# Side-chain swaps in an antibody Fv against a Nocardia FHA domain-containing protein

The target is an FHA domain-containing protein from Nocardia.

Target sequence (residues cited without a prefix): MRPVLDRAVGALILENGTAYPLDRPYVIGRGPQADDAVRAATAAPIVIQRDRHVSRVHAYVSVDDGKVFVRDATATSGTFIAPPGTDQWTRITTSPTELRPGWSVRISDRVLTYRPDDHPTP

Starting Fv (heavy chain H: and light chain L:, each numbered sequentially): VH: EVQLVQSGAEVKKPGASVKVSCKASGYTFTRYSIHWVRQAPGQGLEWIGGILPRYDYTFYRRKFQGRVTMTADTSTSTVYMELSSLRSEDTAVYYCARQLGTNSPFDYWGQGTLVTVSS VL: DVQVTQSPSSLSASVGDRVTITCRSSESVEDSDGKSQLSWYLHKPGKAPQLLIYEASTRASGVPDRFSGSGSGTDFTLTISSLQPEDFATYYCQQTLGSEWTFGQGTKVEIK

Computed backbone of the complex, before any changes:
């Protein structure tokens, strides 16, 4: 089991403001509870509901040495990333790709943005 | 006790902008999002968007994208909503509200700010 | 995205009456944990809205037990078991599952 970071490097934030702290790995999908890592509690789920183009297990998010990585889970509609303030989406593979601060990941028509922790709470 | 206190009523001409403040107290400001909801005369409640002060992250209803800007000042625990290019249909009472938790409803509300847009 | 529709638009009632208001969503508002992301608010003119019920049936802190919520999936009900004078107000349902959060059009409860 990889060690859990003491402090999050930031959060992945859905378009509606739901924030997922990046102090643990995540599985993103329409039913990510099907993934073994979620069942074993070694990753947390990010559920994207009511989108038939989102695979049950769609993408994986990991944090390694203070950097955030995303990889596609062989999702039918693919997983895409883009720099801040652009719509220039690049399809990623099943190999880990670094998600830089301010970059977004797109799953179908849903977007999650990596925001660093600008105002840490005590 | 949780309180959200908003700035006073505004009267504006079409095409102008308005900036409404919402000062929070009684809780850790950076732990909760603040949302804005309005009610035009004779209409129901309408969600505008919100801000996560911890991450300086804003999210807006598509209808308002490009006309609304939300900011937070953590030193004063205050959120601001600015609505630009005002029209008569933007006449409404504007409320700020705290989100109870992720994907949760609004448990505390400001007293409301009447914004009137008239030529 | 997800729309919610209330019925009735208004109703007249007397103190002590049982009042029932319904809310229907265009799609299920049940999340992956089986919880319905459906809330109810009370709103009086000149006052801020007040949260009554969240997750379809959970009463918010300080809300009297005469208020109850029920339903799942797409069909939801707010019930006031014995209407009190302070309960004459407009009631709104709200869904928080969709990408944009929407309120019902409101139900005005008036003195008969």

Binding has not been measured, and all structures and effects described here are computational predictions.

## H:Tyr55→Leu

The predicted binding verdict on H:Tyr55→Leu is much worse than on the starting Fv, which is the initial template (the best design so far). In CDR-H2, the tyrosine lies against Gly10, Ala11, Ile13, Arg115 and Asp117 and makes a backbone hydrogen bond to Arg115. With leucine, the Fv has no reliable placement on the target. A shorter, branched side chain probably cannot cover the surface that the ring spans. The tyrosine stays.

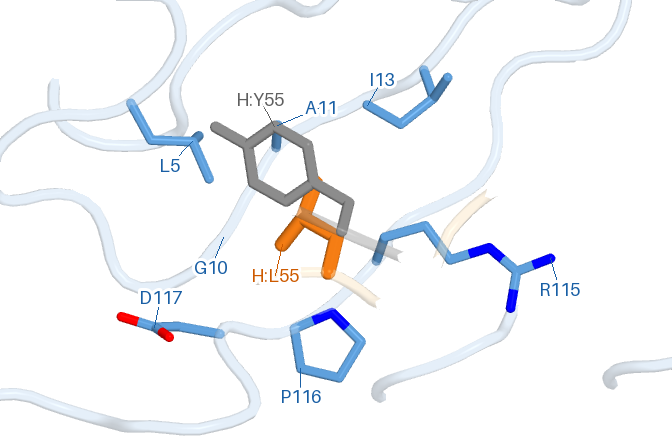
H:Tyr55→Leu, with the old side chain in gray, the new one in orange and target residues, including Ala11, Ile13 and Arg115, in blue. The close-ups each come from a single predicted structure, whose polar contacts are dashed; the text counts only contacts that most of the models share.

## L:Glu27→Tyr and L:Glu30→Tyr

With L:Glu27→Tyr and L:Glu30→Tyr, the binder is predicted to hold the target about as firmly as the template does. In CDR-L1, L:Tyr27 still rests on Arg50 but lacks the glutamate's salt bridge. L:Tyr30 forms a backbone hydrogen bond to Gln49, which L:Glu30 only grazes, while H:Arg31 loses contact with Thr121. The gains and losses may cancel, and neither swap is kept.

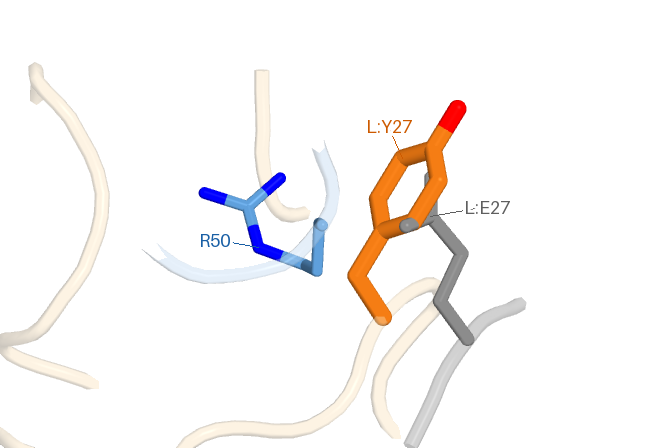
L:Glu27→Tyr beside Arg50.

## H:Leu52→Val and L:Gly98→Glu

Combining H:Leu52→Val with L:Gly98→Glu is favorable for predicted binding. The smaller valine in CDR-H2 keeps contact with Gly17 but gives up Ile13. In CDR-L3, where glycine only brushes Asn16 and Arg50, glutamate lies against Arg50 and forms a salt bridge with it.

Elsewhere, H:Tyr55 reaches Ala19, H:Tyr57 trades Thr113 for Glu15 and Gly17, H:Arg31 leaves Thr121, and H:Asn103 loses its hydrogen bond to Thr18. The gain could reflect the new charge pair, more room for the tyrosines to settle, or both. This mutant becomes the template.

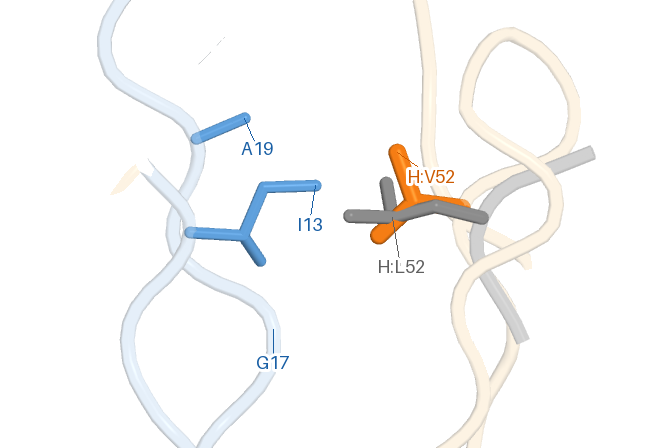
H:Leu52→Val with Ile13, Gly17 and Ala19.

## H:Tyr55→Val and H:Tyr57→Phe

H:Tyr55→Val with H:Tyr57→Phe is expected to make a far looser binder than the template. Both CDR-H2 tyrosines touch Ile13 and Arg115 on the target's strands, and the mutant finds no convincing binding position. Valine removes a whole ring whereas phenylalanine removes only a hydroxyl, so valine is the likelier cause, although the pair cannot establish that. The template is unchanged.

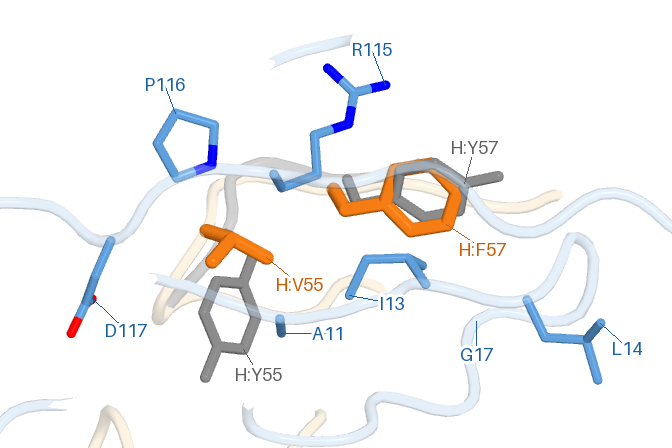
H:Tyr55→Val and H:Tyr57→Phe near Ile13, Gly17, Arg115 and Asp117.

## H:Tyr55→Asp and L:Asp31→Leu

For H:Tyr55→Asp with L:Asp31→Leu, the computed verdict is sharply worsened binding. L:Asp31 in CDR-L1 only skims Gln49, whereas H:Tyr55 covers a broad patch, and the mutant yields no trustworthy complex. Aspartate would bring a negative charge close to nonpolar Ile13 and acidic Asp117, which plausibly adds to the cost of losing the ring. Both swaps are dropped.

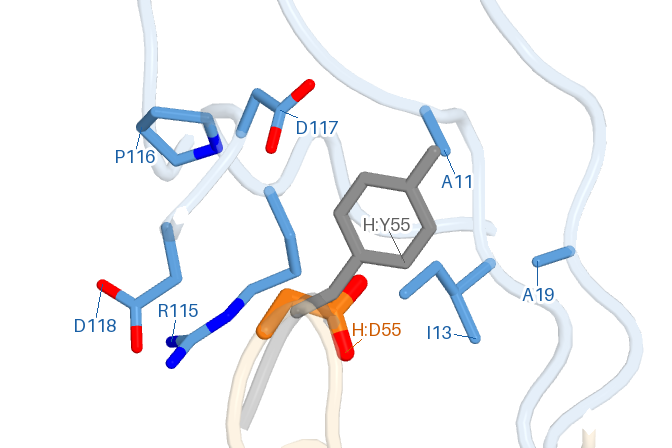
H:Tyr55→Asp, laid onto the template's pose, with Ile13, Arg115, Asp117 and Asp118.

## H:Thr102→Asn and L:Trp101→Phe

With H:Thr102→Asn and L:Trp101→Phe, the modelled binder holds the target more firmly. In CDR-H3, asparagine preserves the threonine's contact with Thr18 and adds a hydrogen bond to the Ala19 backbone. In CDR-L3, phenylalanine sits against Asn16, as tryptophan does.

H:Asn103 also regains its bond to Thr18, while packing is lost between H:Tyr57 and Glu15 and between L:Glu98 and Arg50. An amide suits exposed strand backbone because it can both donate and accept hydrogen bonds, but its contribution cannot be separated from that of the smaller ring. Both swaps enter the template.

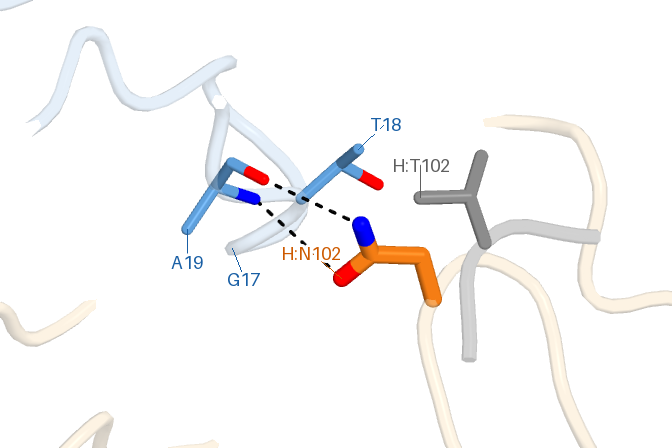
H:Thr102→Asn alongside Gly17, Thr18 and Ala19.

## H:Tyr55→Gln

H:Tyr55→Gln is predicted to be strongly unfavorable for binding. The template's tyrosine bridges the strand residues around Ile13 and Arg115, and without it the Fv cannot be placed with confidence. Glutamine offers length and hydrogen bonding but no broad aromatic face, which suggests that polarity alone cannot do the tyrosine's job. The swap is discarded.

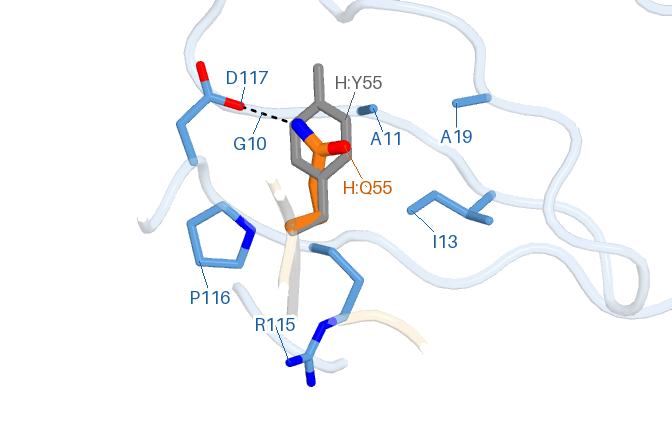
H:Tyr55→Gln among Ala11, Ile13, Ala19 and Arg115.

## H:Arg31→Asp and H:Asn103→Leu

H:Arg31→Asp with H:Asn103→Leu is expected to give a tighter binder than the template. H:Arg31 in CDR-H1 touches Thr121 again in this template, but aspartate has no stable partner. In CDR-H3, the hydrogen bonds from H:Asn103 to Asn16 and Thr18 give way to glancing contact from leucine.

H:Val52 and H:Tyr57 also lose Gly17, and L:Glu98 loses its salt bridge to Arg50. These losses do not explain the improvement. The mutant becomes the template.

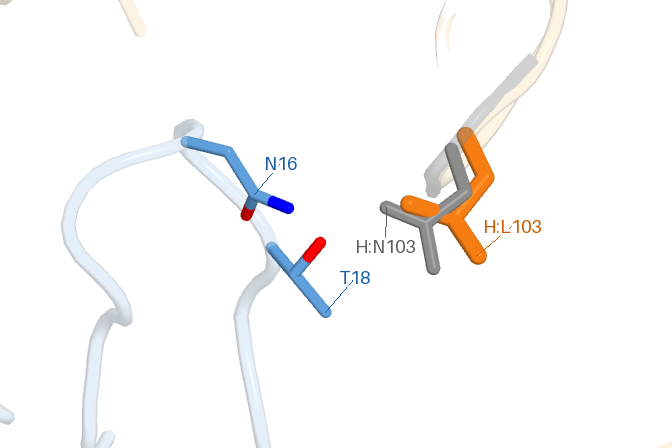
H:Asn103→Leu next to Asn16 and Thr18.

## H:Tyr57→Arg and L:Glu98→Gly

The verdict on H:Tyr57→Arg with L:Glu98→Gly is a large fall in predicted binding. In the template, H:Tyr57 leans on Ile13 and Arg115, and L:Glu98 now forms a salt bridge with Arg110. The mutant has no dependable bound arrangement. The new arginine may be repelled by Arg115, and glycine cannot pair with Arg110, so either swap could contribute. Neither is retained.

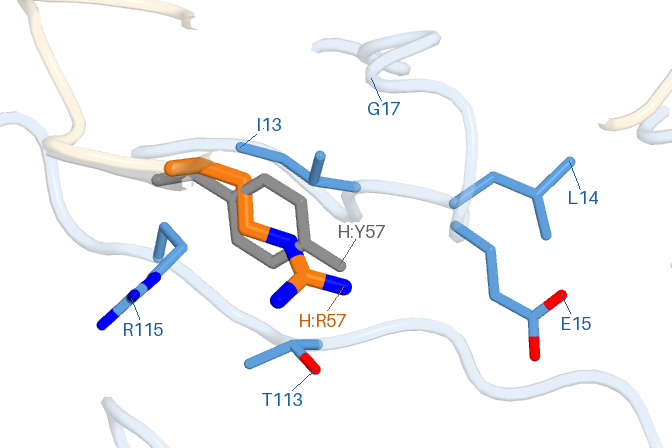
H:Tyr57→Arg with Ile13, Glu15, Thr113 and Arg115.

## H:Pro53→Ile

With H:Pro53→Ile, the binder is computed to grip the target more firmly. Proline and isoleucine both make only marginal contact with His119, but neighboring H:Val52 regains Gly17. Proline restricts the backbone, so replacing it may let CDR-H2 settle better against the target. The gain belongs to this swap alone, and it joins the template.

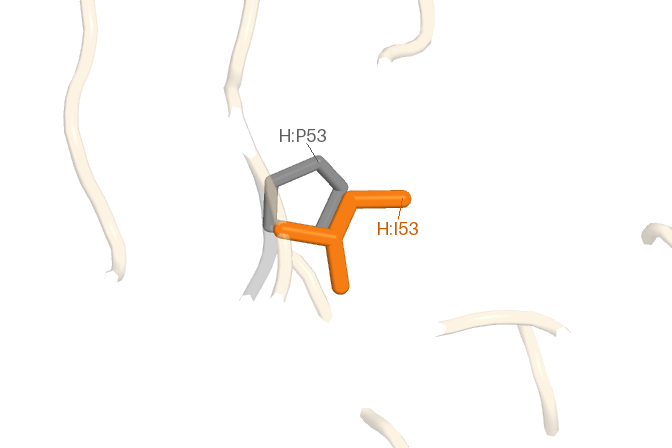
H:Pro53→Ile, with no target residue near enough to be drawn.

## H:Tyr55→Ile and H:Asp56→Gly

Pairing H:Tyr55→Ile with H:Asp56→Gly is highly unfavorable for modelled binding. H:Asp56 lies near the like-charged Asp118, so removing it could ease repulsion, yet no credible complex emerges. Any relief is probably outweighed by the loss of the tyrosine's packing, by extra loop flexibility from glycine, or by both. The template stands.

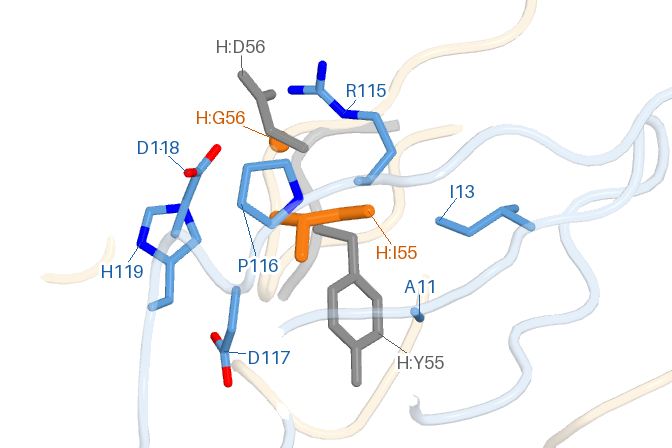
H:Tyr55→Ile and H:Asp56→Gly, laid onto the template's pose, with Ile13, Arg115, Asp117 and Asp118.

## H:Tyr55→Trp and L:Ser99→Val

H:Tyr55→Trp with L:Ser99→Val is predicted to make a much looser binder than the template. L:Ser99 in CDR-L3 rests against Asn16 in the template, while the mutant's position on the target is uncertain. Tryptophan is aromatic but may be too bulky for the tyrosine's site by Gly10 and Ala11, and valine may also sit poorly beside polar Asn16. Neither swap is carried forward.

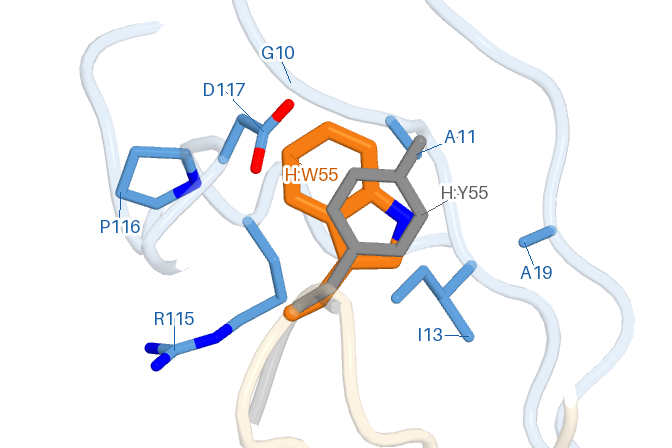
H:Tyr55→Trp, laid onto the template's pose, with Gly10, Ala11, Ile13 and Arg115.

## H:Asp56→Leu and H:Tyr57→Ile

For H:Asp56→Leu with H:Tyr57→Ile, the predicted verdict is greatly weakened binding. The swaps remove the charge near Asp118 and the ring on Ile13 and Arg115, leaving no well-defined complex even though H:Tyr55 remains. Branched isoleucine may match the arginine's flat end less well than a ring does, though the leucine could share responsibility. The template is kept.

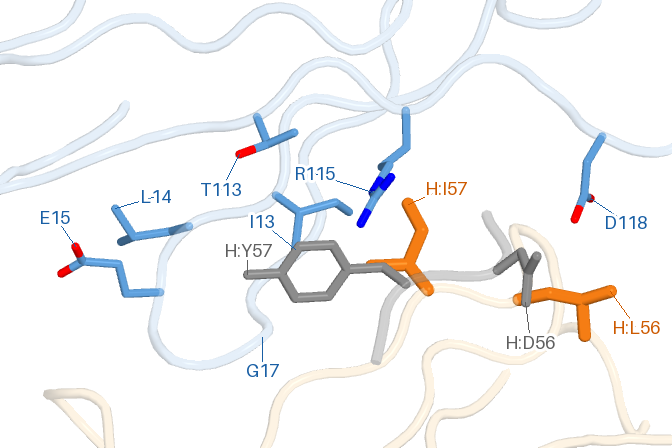
H:Asp56→Leu and H:Tyr57→Ile near Ile13, Arg115 and Asp118.

## H:Tyr55→Val and H:Tyr57→Trp

With H:Tyr55→Val and H:Tyr57→Trp, the binder is expected to hold the target far less firmly. Both tyrosines over Ile13 and Arg115 are replaced, and the Fv has no reliable docked position. A larger ring at H:57 apparently cannot make up for a small side chain at H:55, and may itself fit badly. Both swaps are rejected.

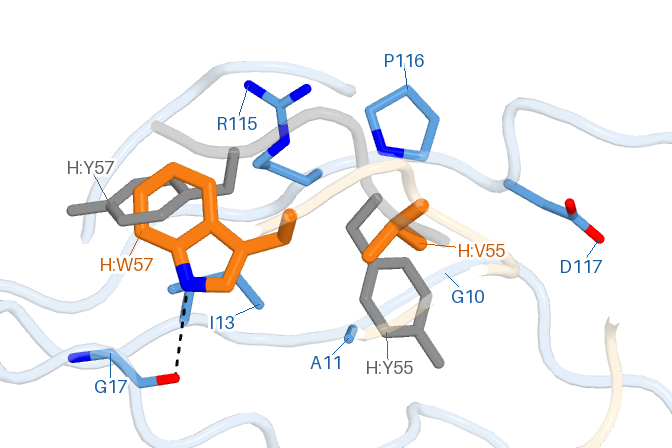
H:Tyr55→Val and H:Tyr57→Trp with Ala11, Ile13, Gly17 and Arg115.

## The final design and the target's preferences

The best design carries H:Arg31→Asp, H:Leu52→Val, H:Pro53→Ile, H:Thr102→Asn, H:Asn103→Leu, L:Gly98→Glu and L:Trp101→Phe. It is predicted to bind far better than the starting Fv, and its interface is modelled with confidence.

Final sequence: VH: EVQLVQSGAEVKKPGASVKVSCKASGYTFTDYSIHWVRQAPGQGLEWIGGIVIRYDYTFYRRKFQGRVTMTADTSTSTVYMELSSLRSEDTAVYYCARQLGNLSPFDYWGQGTLVTVSS VL: DVQVTQSPSSLSASVGDRVTITCRSSESVEDSDGKSQLSWYLHKPGKAPQLLIYEASTRASGVPDRFSGSGSGTDFTLTISSLQPEDFATYYCQQTLESEFTFGQGTKVEIK

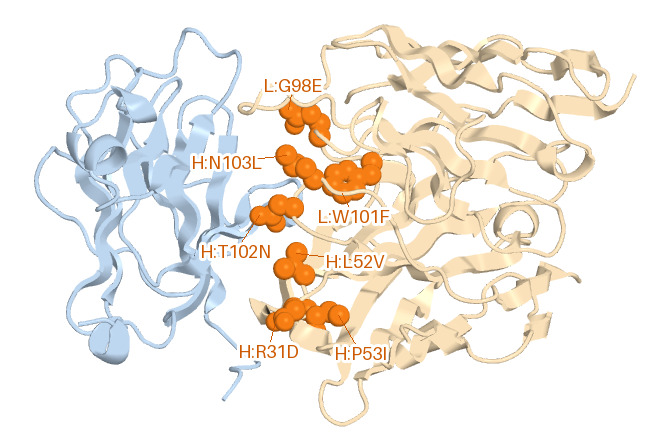
The final complex, with the target in pale blue, the binder in pale orange and side chains that differ from the start as orange spheres.

The predictions favor an interface built on CDR-H2, with tyrosine at H:55 covering Gly10, Ala11, Ile13, Ala19, Arg115 and Asp117. Tyrosine also appears preferred at H:57, although that position is never changed alone. Around them, H:Arg54 hydrogen-bonds to the backbone of Asp118 and His119, and H:Phe59 covers Asn16 and Gly17, but neither is tested by a swap. Isoleucine is favored over proline at H:53.

Other preferences rest on paired swaps: a compact nonpolar residue at H:52 by Gly17, an amide at H:102 for the Ala19 backbone, an acid at L:98 near Arg50 or Arg110, and phenylalanine at L:101 against Asn16. H:Asp31 and H:Leu103 are favored together, for reasons the contacts leave open.

Above all, the predictions argue against replacing H:Tyr55. Leucine or glutamine alone causes a large loss in computed binding, as does every pair that puts an aliphatic, acidic or larger aromatic residue there. They favor keeping both H:Tyr55 and H:Tyr57 and adjusting the surrounding loop positions.